# Side-chain swaps in a minibinder against a Lutibacter sigma factor sensor

A phenylalanine flanked by arginines and lysines marks the largely helical site considered here, on the sensor of an ECF-type sigma factor from Lutibacter. The binder is a helical minibinder of 88 residues.

Target sequence: MKKMKKLLFLTYIILLTTNTSFSQQQNRQRIKALKTAYITEALNLSPNEAEKFWPIYNMYTTKIQALKMSLEGGLQHKVQLAGGIDYLSNKEAQKLIDDVILTEQQITDNKIKLVKELSKIISAVKIIRLKKAEKEFNRRILREFSRRKKLQRQ

Starting binder: MSLPVLLKAVESLSDEMLSYYVRVLQLFANGDPEEAFVFLEEIIPSMSEEEAEIMGKILEEVMGSDPEIARELKDFVRELLERRKRSR

All structures and effects come from a prediction model, and real binding may differ. Each variant is built on and compared with the reference, the best design so far.

## E to D at position 41

With E to D at position 41, predicted affinity falls sharply. In the binder's third helix, E41 forms salt bridges with target R30 and R148. Aspartate keeps the charge but has less reach, which may matter, although the variant cannot be placed reliably enough to tell.

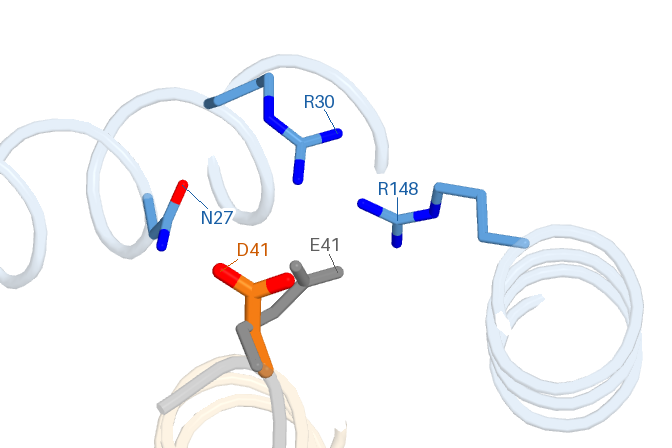
E to D at 41, overlaid on the earlier pose near target N27, R30 and R148, with the old side chain gray, the new orange and the target blue. Here and below, any dashes link polar atoms that lie close in one sampled model; a bond that most other predictions lack is treated as absent in the text.

## E to V at position 34

Introducing E to V at position 34 is expected to raise binding greatly. In the third helix, E34 lies against target I31 and pairs with target K35, whereas valine keeps only I31. A small nonpolar group probably suits that isoleucine well enough to outweigh the lost salt bridge. This variant becomes the reference.

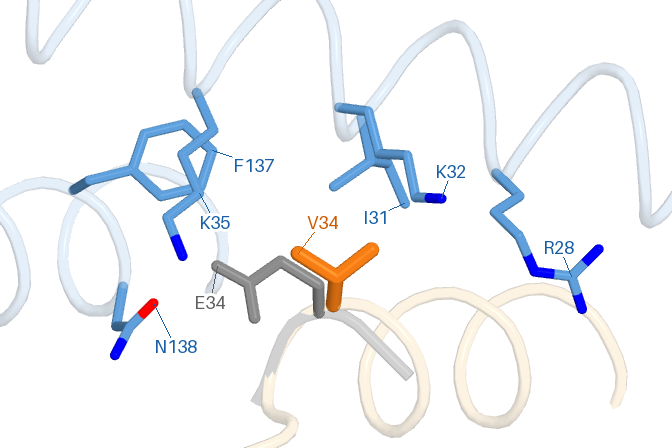
E to V at 34, near target I31, K32 and K35.

## E to L at position 42 and K to N at position 74

Together, E to L at position 42 and K to N at position 74 push modelled binding steeply downward. Binder E42 hydrogen-bonds to target Q24, which leucine's side chain cannot do, and K74 in the fifth helix pairs with target E72. The variant's placement is uncertain, and the two effects cannot be separated.

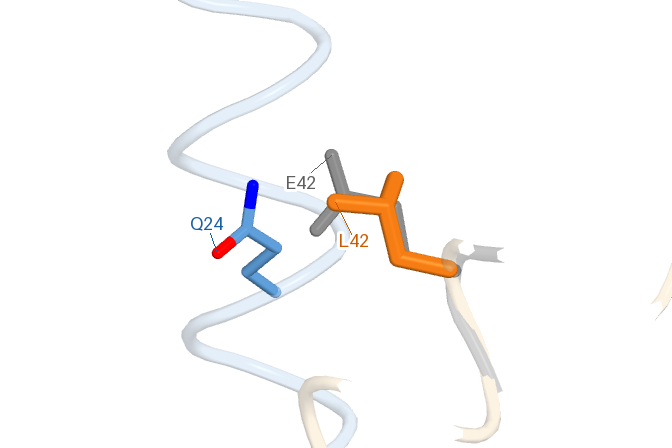
E to L at 42, beside target Q24.

## K to L at position 74

The variant with only K to L at position 74 is predicted to be a weaker binder than the reference. The salt bridge to target E72 disappears and leucine finds no lasting partner, suggesting that the positive charge is useful.

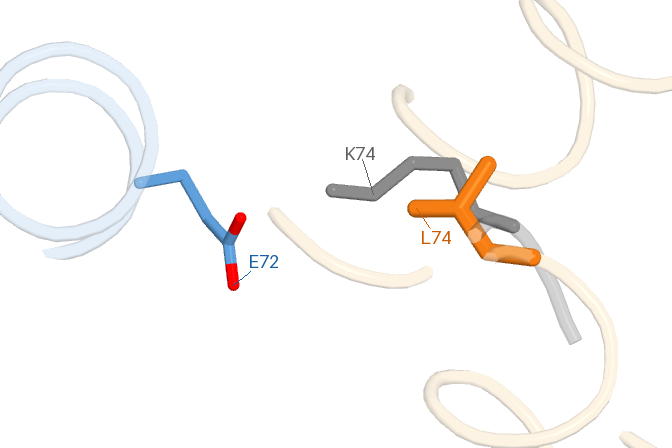
K to L at 74, beside target E72.

## E to Y at position 35 and L to F at position 40

Under E to Y at position 35 and L to F at position 40, the computed interaction is strongly disfavoured. In the third helix, E35 pairs with target R28 and L40 rests on target F145. Lost charge or added bulk could be responsible, but no dependable arrangement emerges to distinguish them.

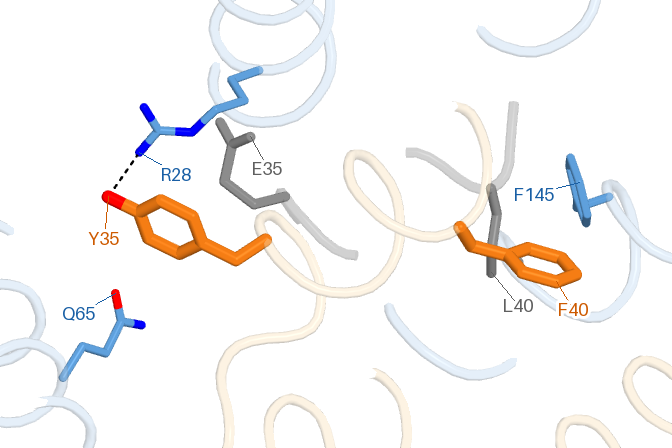
E to Y at 35 and L to F at 40, near target R28 and F145.

## D to E at position 32 and E to R at position 41

If we introduce D to E at position 32 and E to R at position 41, we predict much looser binding. Binder D32 sits in a loop against target Q65. Arginine at 41 would bring positive charge toward target R30 and R148, so repulsion is plausible, though the swaps are coupled and the geometry unresolved.

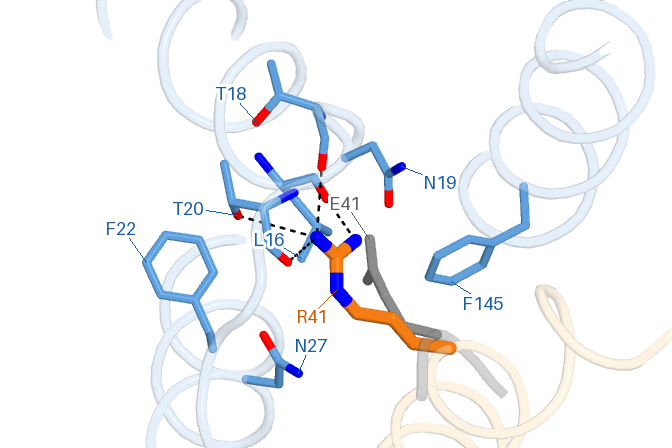
E to R at 41, with target residues including F22, N27 and F145.

## F to L at position 37

For the variant with F to L at position 37, expected affinity drops a long way. From the third helix, F37 spans target N138, I141, L142 and F145. The smaller leucine probably cannot cover this mostly nonpolar patch, and the model finds no convincing placement for the variant.

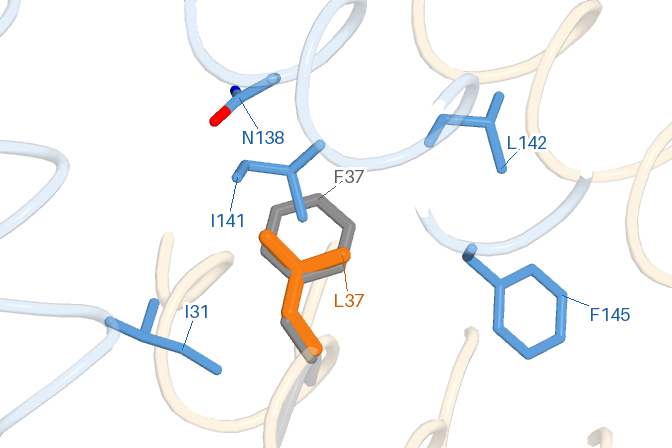
F to L at 37, among target I31, N138, I141, L142 and F145.

## E to Y at position 49 and R to L at position 71

Introducing E to Y at position 49 and R to L at position 71 lowers predicted binding. In the fourth helix, E49 only grazes target K149 and R153, while tyrosine settles against target K149 and K150. Leucine at 71 loses the arginine's faint contact with target K68 and E72, and binder R78 gains a hydrogen bond to target Q76. These contacts do not readily explain the decline.

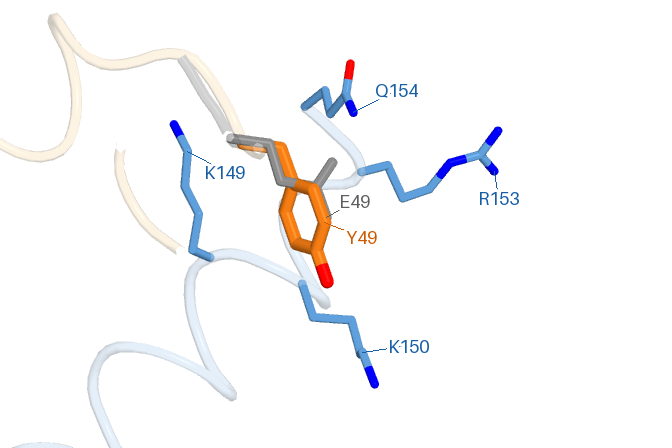
E to Y at 49, near target K149, K150 and R153.

## E to N at position 35 and G to I at position 64

Combined, E to N at position 35 and G to I at position 64 move computed binding downward. Neutral asparagine gives up the salt bridge to target R28. Isoleucine, in the fourth helix, merely brushes target K135 and R139, and binder E60 loses contact with target L142. The missing charge is a plausible cause, but is not isolated.

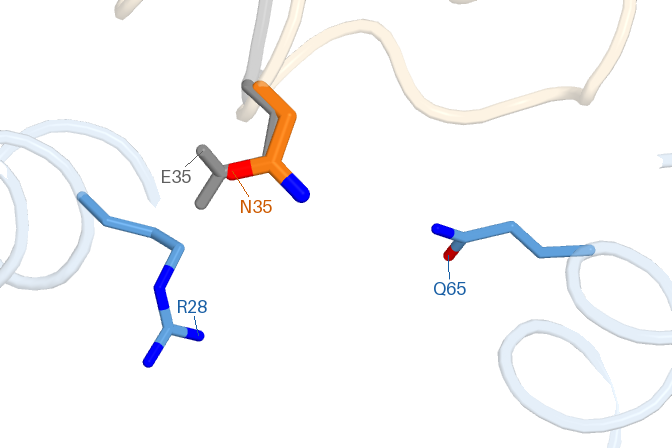
E to N at 35, near target R28 and Q65.

## E to D at position 41, with V34 present

The variant with E to D at position 41, now alongside binder V34, is predicted to bind about as well as the reference. Aspartate loses target R30 but keeps target R148 and F145, and hydrogen-bonds to target N27. The same swap is very costly in the starting design, so V34 may steady the interface enough to tolerate it. The reference retains E41.

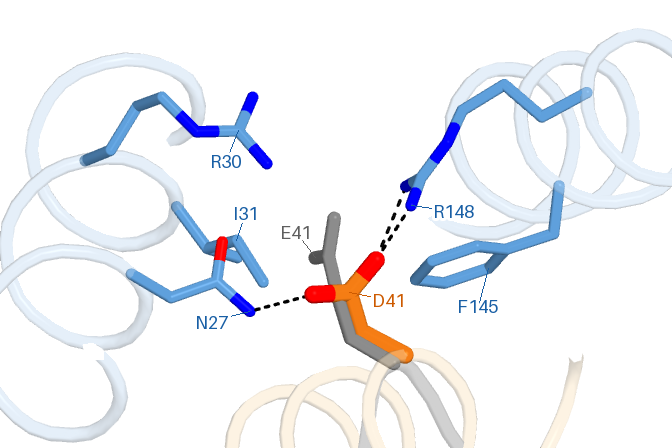
E to D at 41, among target N27, R30, F145 and R148.

## R to M at position 78

Under R to M at position 78, the modelled interaction is heavily disfavoured. In the reference, this fifth-helix arginine forms a salt bridge with target E72. Methionine makes no persistent contact, and binder E60 loses target L142. As at 74, positive charge near the target's glutamate appears valuable.

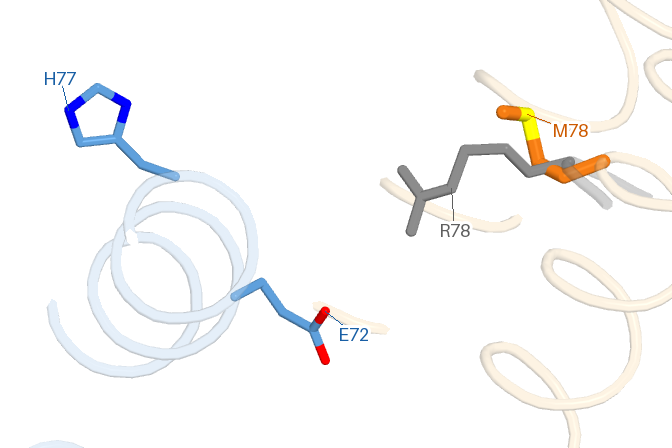
R to M at 78, near target E72 and H77.

## G to A at position 56

If we introduce G to A at position 56, we expect looser binding. In the fourth helix, alanine presses on target L142, which glycine only skims, while binder F37 and E41 lose target F145. The added methyl group may nudge the helices out of their fit.

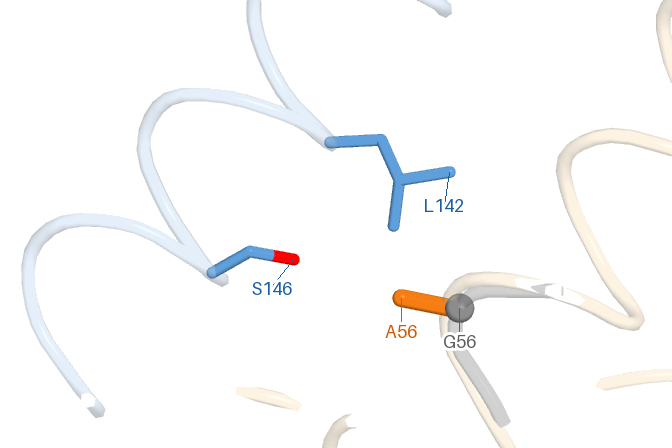
G to A at 56, near target L142 and S146.

## N to I at position 30 and P to D at position 45

For the variant with N to I at position 30 and P to D at position 45, predicted affinity rises. In the second helix, isoleucine keeps asparagine's contacts with target K68 and M69, perhaps matching their nonpolar portions better. In the third, aspartate trades proline's slight contact with target K149 for a hydrogen bond to target Q152. Either swap could supply the gain. Binder F37 and E41 lose target F145 here too, so that loss alone need not be harmful. This variant becomes the reference.

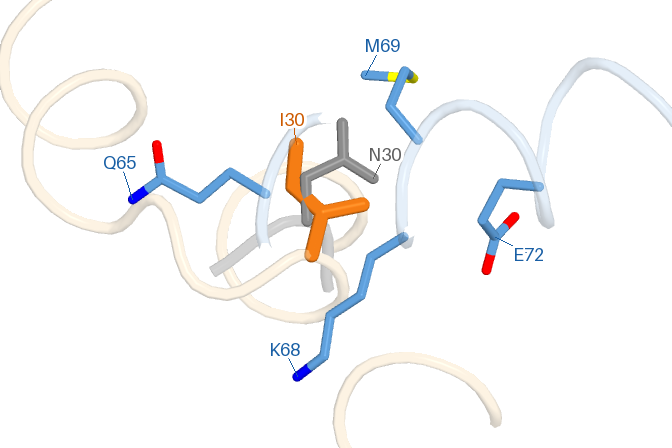
N to I at 30, near target Q65, K68 and M69.

## E to D at position 41 and L to I at position 59

Introducing E to D at position 41 with L to I at position 59 is expected to lower binding. Aspartate again exchanges target R30 for N27 while keeping R148. Isoleucine, like leucine, meets target L142 from the fourth helix, and binder E49 gains target R153. Because the effect of D41 depends on its background, either swap could be responsible.

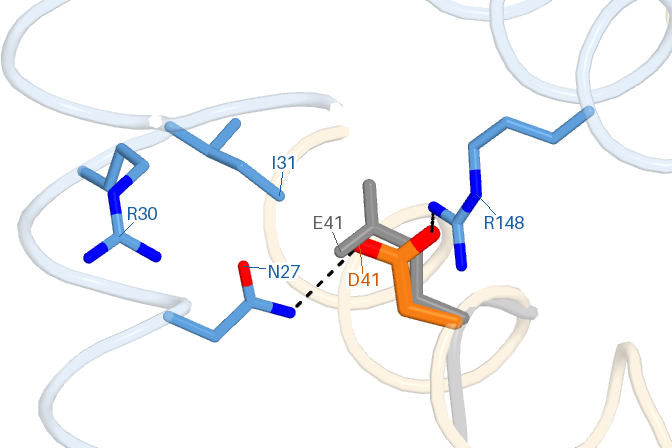
E to D at 41, near target N27, R30 and R148.

## F to M at position 37 and V to R at position 38

Jointly, F to M at position 37 and V to R at position 38 drive predicted binding far downward. Methionine keeps target I141 but leaves N138 and L142 for I31 and E144. Arginine retains valine's contact with target R28, bringing like charges together, and also reaches target N27 and I31. Despite new contacts nearby, binder E35 and E42 lose their hold on target R28 and Q24, respectively. Both the missing ring and repulsion may contribute.

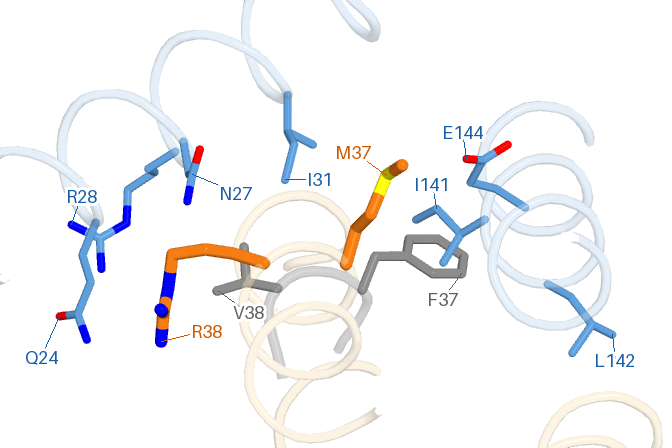
F to M at 37 and V to R at 38, among target R28, I31, I141, L142 and E144.

## I to E at position 44 and M to W at position 47

The variant with I to E at position 44 and M to W at position 47 is modelled as a weaker binder than the reference. Both positions keep their backbone hydrogen bonds to target K149. Glutamate bonds with target R148 and Q152 but gives up isoleucine's nonpolar contact with F145, R148 and K149. Binder D45 and A52 lose their partners, while E41 and E49 gain contacts. The new polar bonds may not repay the lost packing, although the loop tryptophan could also be responsible.

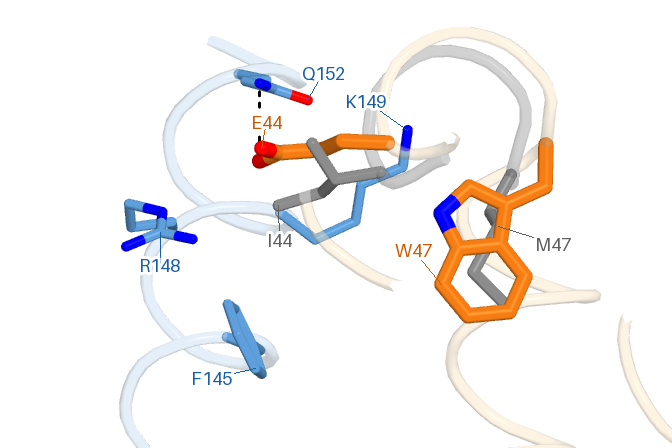
I to E at 44 and M to W at 47, near target F145, R148, K149 and Q152.

## What the predictions favour

The best design carries E to V at position 34, N to I at position 30 and P to D at position 45. It is predicted to bind far better than the start, with a confidently modelled interface.

Final binder: MSLPVLLKAVESLSDEMLSYYVRVLQLFAIGDPVEAFVFLEEIIDSMSEEEAEIMGKILEEVMGSDPEIARELKDFVRELLERRKRSR

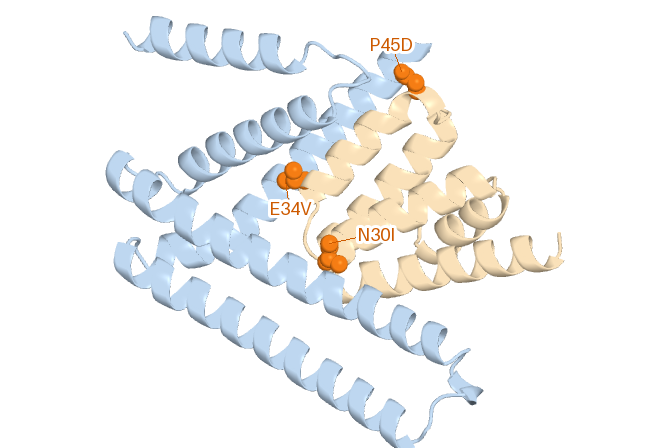
The final complex, with the target pale blue, the binder pale orange and the changed side chains as orange spheres.

The predictions favour a nonpolar centre on the binder's third helix: valine at 34 against target I31, and phenylalanine at 37 over target I141 and L142. Binder L40 and I44 cover target F145, and L59 and M63 meet target L142, though none is tested alone. Isoleucine at 30 and aspartate at 45 are supported as a pair.

Around this centre, the model prefers complementary charge. Binder E35 faces target R28, and E41 faces target R30 and R148, with aspartate at 41 tolerated in only one background. Binder K74 and R78 favour positive charge near target E72, although R78 makes no steady contact in the final model. The changes to avoid are losing the ring at 37, enlarging G56, neutralising 74 or 78 and, less certainly, removing the acid at 35 or placing arginine at 38 or 41.